# Tuning a minibinder against an EthD domain-containing protein

The starting design is a 69-residue minibinder that lays two helices and an N-terminal loop against a largely helical surface of its target, an EthD domain-containing protein from Ustilaginaceae. All structures and binding outcomes here are computed predictions, and none has been measured.

Target sequence: MSTSESSSSPGKWTNGIKLSIYFKKKDALNDEQFSQYYANIHAALAGPVLLRHGCISYTQFHCMSDKARPSVATIFGPDALSPHNPMQVMPYDGCSSFVFASLQDAQGFFKDPETVSVLASDSLTFTDPATMQVTIGYELVAIHDGHAQHN

Starting design: MKFNFSFDFTAEALDETYEKAMDYLEKSYRKSVEKEYGKEEAEKEVKELKKMYKEFYKLFKKLLEEEEQ

Here is the predicted structure of the unmutated complex.
Amino acid sequence: MSTSESSSSPGKWTNGIKLSIYFKKKDALNDEQFSQYYANIHAALAGPVLLRHGCISYTQFHCMSDKARPSVATIFGPDALSPHNPMQVMPYDGCSSFVFASLQDAQGFFKDPETVSVLASDSLTFTDPATMQVTIGYELVAIHDGHAQHN
Amino acid sequence: MKFNFSFDFTAEALDETYEKAMDYLEKSYRKSVEKEYGKEEAEKEVKELKKMYKEFYKLFKKLLEEEEQ
């Protein structure tokens, strides 16, 4: 019984698929108004429906929109974002990421009447839907809370 | 179902969104918090969340009115 040796890896895969939805805030909102609404109201509205559909993880990425360029320059150097370099700041203010065990669970969440009637409508109050972009894939956690996650 | 990508968000749409969200908070959300944390915590959480949401609703209404001018 030593199958663990053959499955060693530098990290642990989350059990499912990760869906990430990026968007810009509505122009009329400032960054603080957007972030407070997104974190406090939208997150609360989303929770029960996500849990009903077996969401394993829901996270919000609140982009440092006003400070992104100087922050990137601090990390990568003053020329990192010059026009001749390929690095660019992605044009978003937020990203909602969901981990589901299957595509069917994710589909169930997005087809739920409460998602459509409450959550999707709510997103229109604080986001610009024309800017929405999506990625989907698998997440490997190599470090968590400062600790390597060997499997 | 598809996401609605309409770019027009009217005051009527905001009012409908607000009404549906308030109803959801009193029903599905309250039940979810009760199941996890009990009735007393659910009452507290729903009350605080509705108060905060009402303040944002006022903000959104004001912003929509200013945009129309």

The binder's first helix runs past target residues A44, L45, P48 and E114, while its second covers the target's Q33, Q36, Y37, N40 and I41. The loop reaches toward target F110, L124 and P129. Every swap is made in the binder and judged against the working design, the best one so far.

## M1W

Binder M1 lies against target F110 and K111. What does a tryptophan do here?

The swap is predicted to be neutral and is not kept. W1 touches target F110, A120 and M132, while binder F3 leaves F110, so the loop may simply be trading contacts.

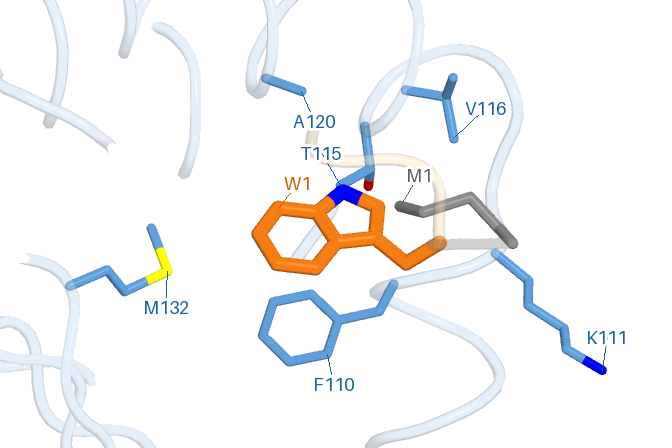
M1W near target F110, K111, A120 and M132, with the old side chain gray, the new one orange and target residues blue. Dashes in these pictures mark polar contacts in a single prediction; the discussion ignores those that don't recur across predictions.

## S28V/Y53V

Binder S28 hydrogen-bonds to target E114, and binder Y53 rests on target Y37 and I41. What if both become valine?

Computed binding holds level, and the working design stays. V28 meets target P48 in place of the hydrogen bond, and V53 retains only I41. Either swap could be masking an effect of the other.

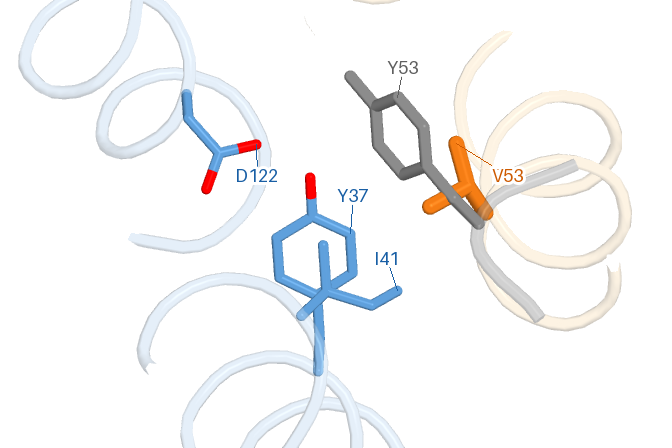
Y53V beside target Y37, I41 and D122.

## L63I

Late in the second helix, binder L63 touches target A28. Does isoleucine change anything?

The design ranks about the same, so leucine remains. I63 also reaches A28, suggesting that this contact accepts either branching pattern.

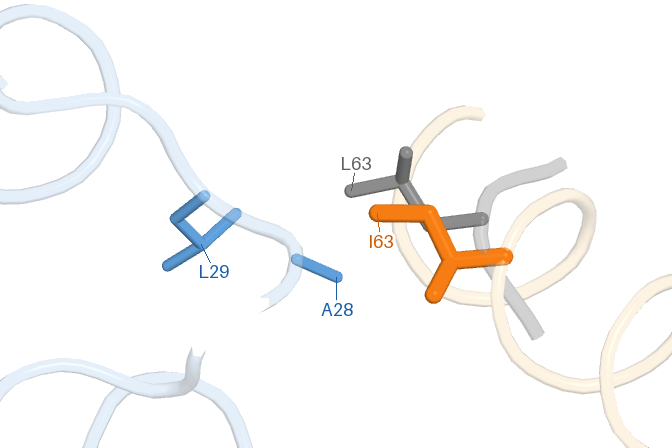
L63I beside target A28 and L29.

## A21S

Binder A21, in the first helix, only grazes target L45 and V118. How does serine fare?

The calculation has no preference, and the swap is set aside. S21 settles against L45, but the added hydroxyl appears to offer little.

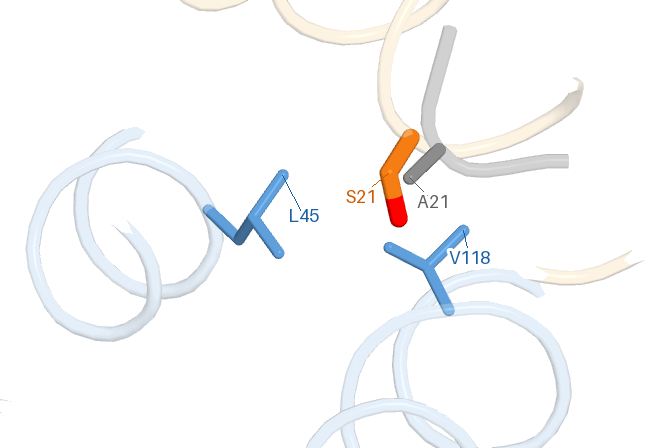
A21S with target L45 and V118.

## Y53L

Binder Y53 sits in the second helix against target Y37 and I41. What happens with leucine?

Computed binding goes up, and Y53L enters the working design. L53 keeps both partners, and elsewhere binder Y24 gains a hydrogen bond to the backbone of target V49. Leucine may fit this hydrophobic spot more easily than tyrosine while still reaching Y37, which the shorter valine does not.

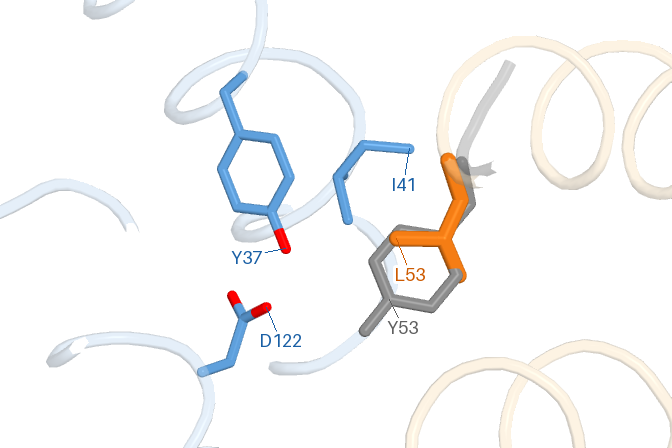
Y53L with target Y37, I41 and D122.

## L25H

In the first helix, binder L25 leans on target L45. Can histidine take its place?

The design ranks far worse and is dropped. The model cannot place the binder with confidence, so there are no new contacts to read. A polar ring is probably a poor match for this hydrophobic patch.

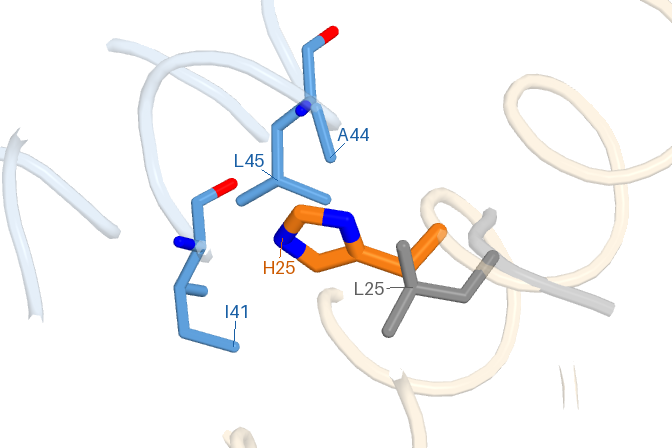
L25H laid onto the earlier design's pose, with target I41, A44 and L45.

## F9M/A21S

Binder F9, in the loop, contacts target L124 and T125, and binder A21 now rests on target L45. What do methionine and serine do together?

The pair is predicted to be beneficial, and both swaps carry forward. M9 touches L124 and S21 stays on L45, while binder Y24 loses its bond to target V49. These contacts do not explain the gain. A21S alone is neutral in the starting design, but F9M has no separate test, so the credit belongs to the pair.

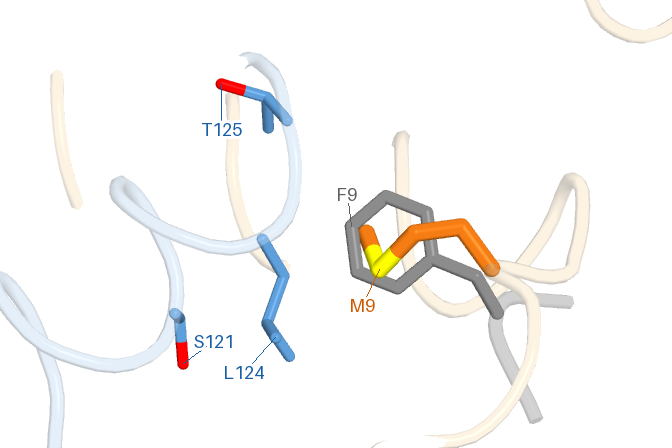
F9M near target S121, L124 and T125.

## L63I in the updated design

Binder L63 still meets target A28. Does isoleucine behave differently in this background?

Computed binding is again about unchanged, and leucine stays. I63 holds A28, and binder Y24 regains its bond to the backbone of target V49 with no evident benefit.

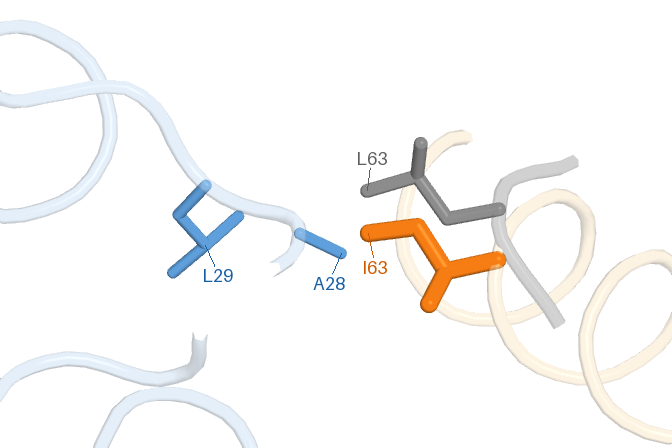
L63I next to target A28 and L29.

## E45Q

Binder E45, in the second helix, has no lasting contact with the target. Does removing its charge matter?

The swap is predicted to be neutral and is left out. Q45 finds no steady partner either, probably because it lies too far from the target.

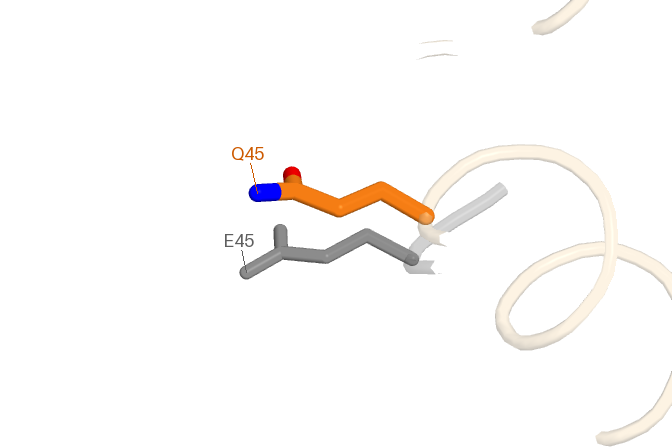
E45Q, with no target residue near enough to draw.

## K20Y

Binder K20, in the first helix, now only brushes target S117 and V118. What comes of an aromatic ring here?

Computed binding goes down, so lysine is retained. Y20 does lie against both residues, but binder Y24 rearranges its hydrogen bonds and binder L53 loses target Y37. The ring may win its contacts at the cost of the fit elsewhere.

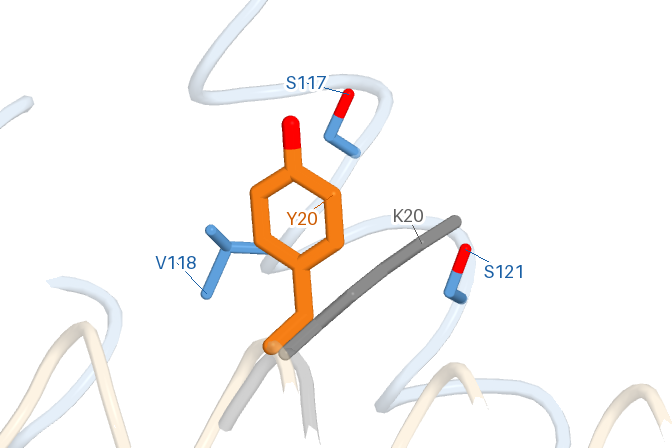
K20Y with target S117, V118 and S121.

## K2F

Binder K2, near the tip of the loop, has no steady partner on the target. What does phenylalanine do there?

The design ranks level with the working design, which stands. F2 makes no lasting contact, so hydrophobicity alone seems insufficient to anchor this position.

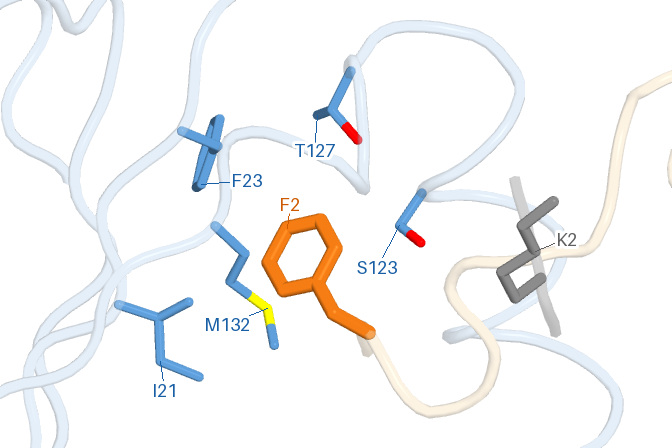
K2F, with the old binder laid onto the new pose, near target I21, F23, S123, T127 and M132.

## Y29N

Binder Y29, in the first helix, covers target A44 and P48. How does asparagine compare?

The calculation disfavors it, and tyrosine stays. N29 hydrogen-bonds to the backbone of A44, but the ring's packing is gone, as is the bond from binder S28 to target E114. Alanine and proline offer a nonpolar surface that likely suits a broad ring better than a small amide.

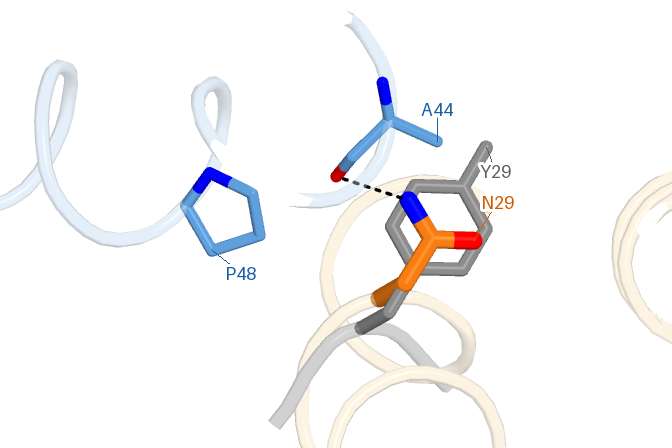
Y29N beside target A44 and P48.

## F56I

Binder F56, in the second helix, spans target Q33, Q36 and Y37. Can isoleucine do the same job?

The swap is predicted to be strongly deleterious and is discarded. No reliable pose emerges. Since isoleucine is also hydrophobic, the site probably depends on the reach and flat shape of the ring.

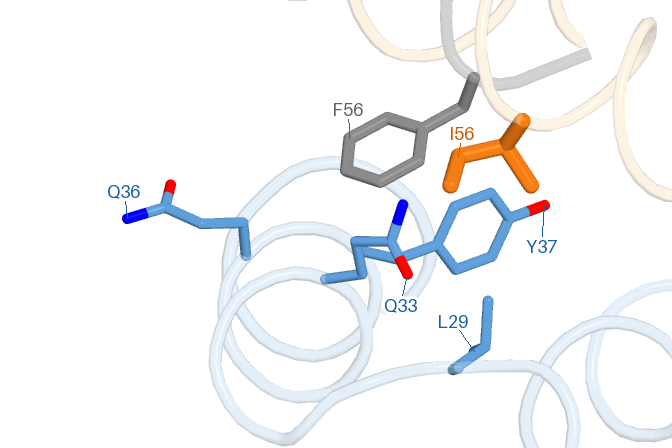
F56I among target L29, Q33, Q36 and Y37.

## L49S

Binder L49, in the second helix, lies against target N40 and A44. What follows from a swap to serine?

The design ranks worse and is not adopted. S49 only skims target I41, and the first helix loses hydrogen bonds to target L45 and E114. Leucine's bulk may help seat both helices.

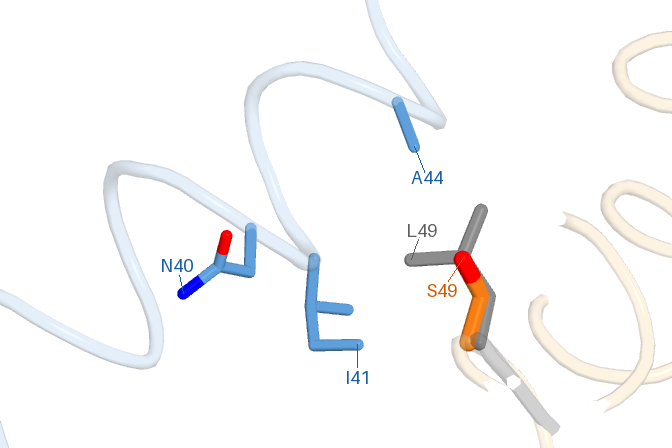
L49S with target N40, I41 and A44.

## L53M

Binder L53 contacts target Y37 and I41. How does the more flexible methionine fare?

Computed binding stays about level, so leucine remains. M53 keeps I41 and exchanges Y37 for target L45. The site appears to accept either medium-sized hydrophobic side chain.

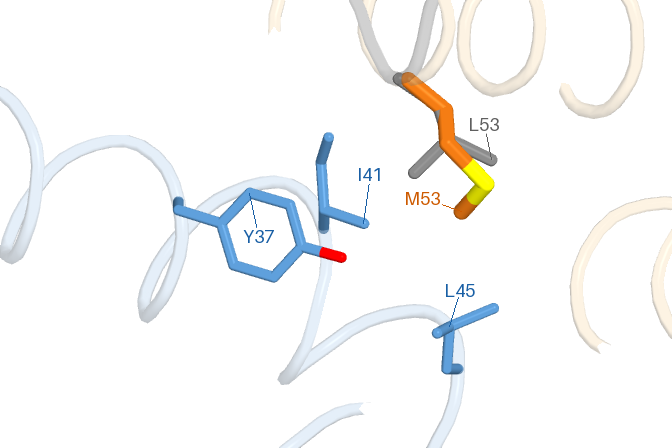
L53M with target Y37, I41 and L45.

## Y24S

Binder Y24, in the first helix, hydrogen-bonds to the backbone of target L45 and touches target L45, P48, V49, E114 and V118. What happens when it becomes serine?

The calculation favors the swap, and it joins the working design. S24 gives up the ring's contacts and hydrogen-bonds to E114, while binder S28 gains contact with P48. Removing the bulky ring may let the helix settle more comfortably, with a short hydroxyl well placed for the glutamate. A residue with many contacts can still be worth replacing.

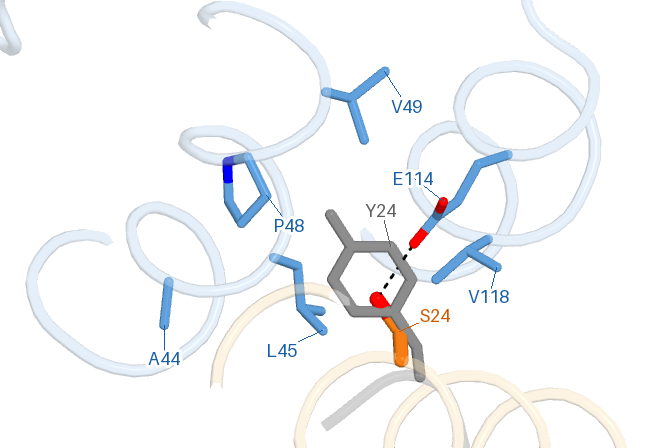
Y24S among target A44, L45, P48, V49, E114 and V118.

## L59N

Binder L59, in the second helix, touches only target Q33. What does the similarly sized asparagine do?

Computed binding goes down sharply, and leucine is kept. N59 has no steady contact, binder F56 slips from target Q33 and Q36 toward L29, and binder F60 trades target Y37 for K26. Leucine likely holds this end of the helix in position, and asparagine's weaker helix-forming tendency may add to the cost.

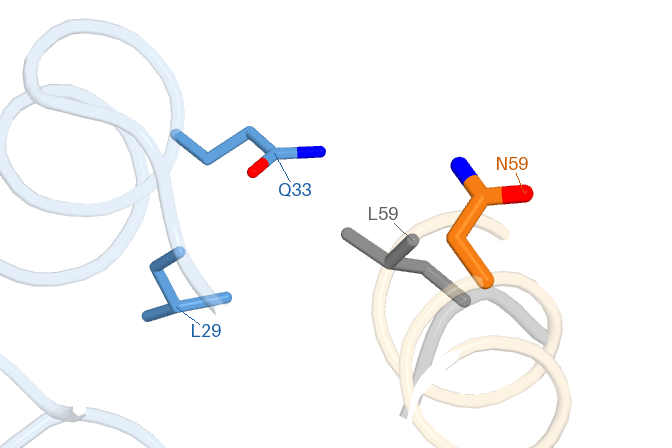
L59N near target L29 and Q33.

## S32M/M52L

Binder S32, in the first helix, meets target P48, and binder M52, in the second, meets target N40 and I41. What if they become methionine and leucine?

Together they are predicted to be neutral, and neither is kept. M32 extends from P48 to target L51, while L52 retains both partners. The extra reach brings no evident gain in this pairing.

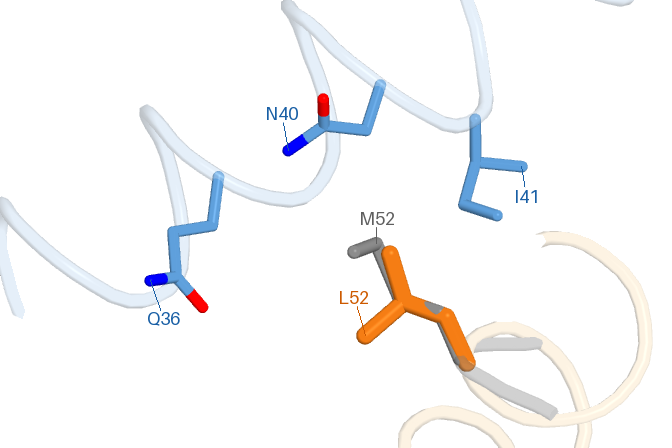
M52L beside target Q36, N40 and I41.

## S6I/S32M

Binder S6, in the loop, has no stable target contact, and binder S32 still touches target P48. How do isoleucine and methionine fare?

The design ranks about the same, leaving the working design unchanged. I6 just grazes target L124, and M32 again reaches target P48 and L51. Both positions may be too peripheral for added bulk to count.

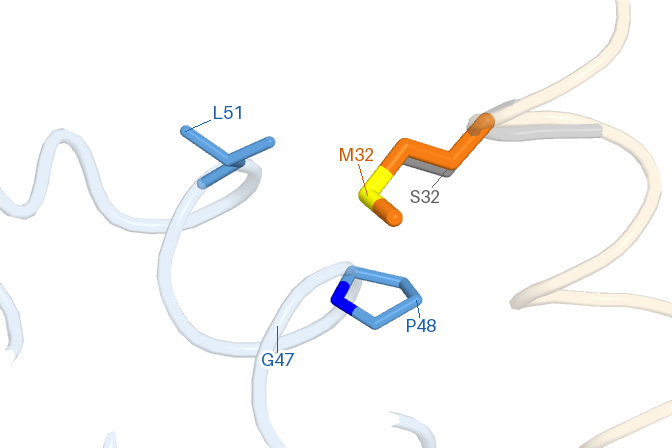
S32M with target G47, P48 and L51.

## The final design

The best design carries F9M/A21S/Y24S/Y53L. It ranks far better than the starting design, and its interface is predicted with confidence.

Final sequence: MKFNFSFDMTAEALDETYEKSMDSLEKSYRKSVEKEYGKEEAEKEVKELKKMLKEFYKLFKKLLEEEEQ

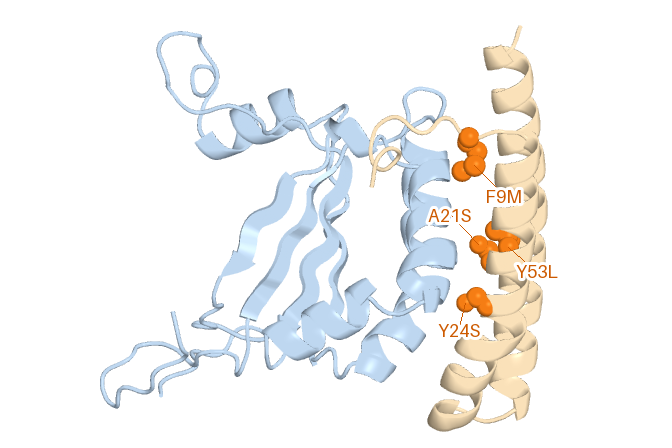
The whole final complex, with the target pale blue, the binder pale orange and the side chains that differ from the start as orange spheres.

## What this target wants from a binder

The predictions favor hydrophobic side chains along the target's stretch from Q33 to P48. On the binder's first helix, that means L25 against target L45 and the Y29 ring over target A44 and P48. On the second, it means L49 by target N40, leucine or methionine at position 53 against target I41, the F56 ring across target Q33, Q36 and Y37, and L59 on target Q33.

Facing target E114, the calculation prefers a small hydrogen-bonding residue: serine at binder position 24, alongside S28. Binder M9 and S21 are favored as a pair. The swaps tried at binder positions 1, 2, 6, 32, 45, 52 and 63 make little predicted difference, though some are tested only in pairs.

The predictions argue against polar replacements for binder L25, L49 and L59, against exchanging the rings at 29 and 56 for smaller side chains, and against tyrosine at 20 or 24. Across these designs, computed binding seems to depend more on how well each side chain fits its site than on how much of the target it touches.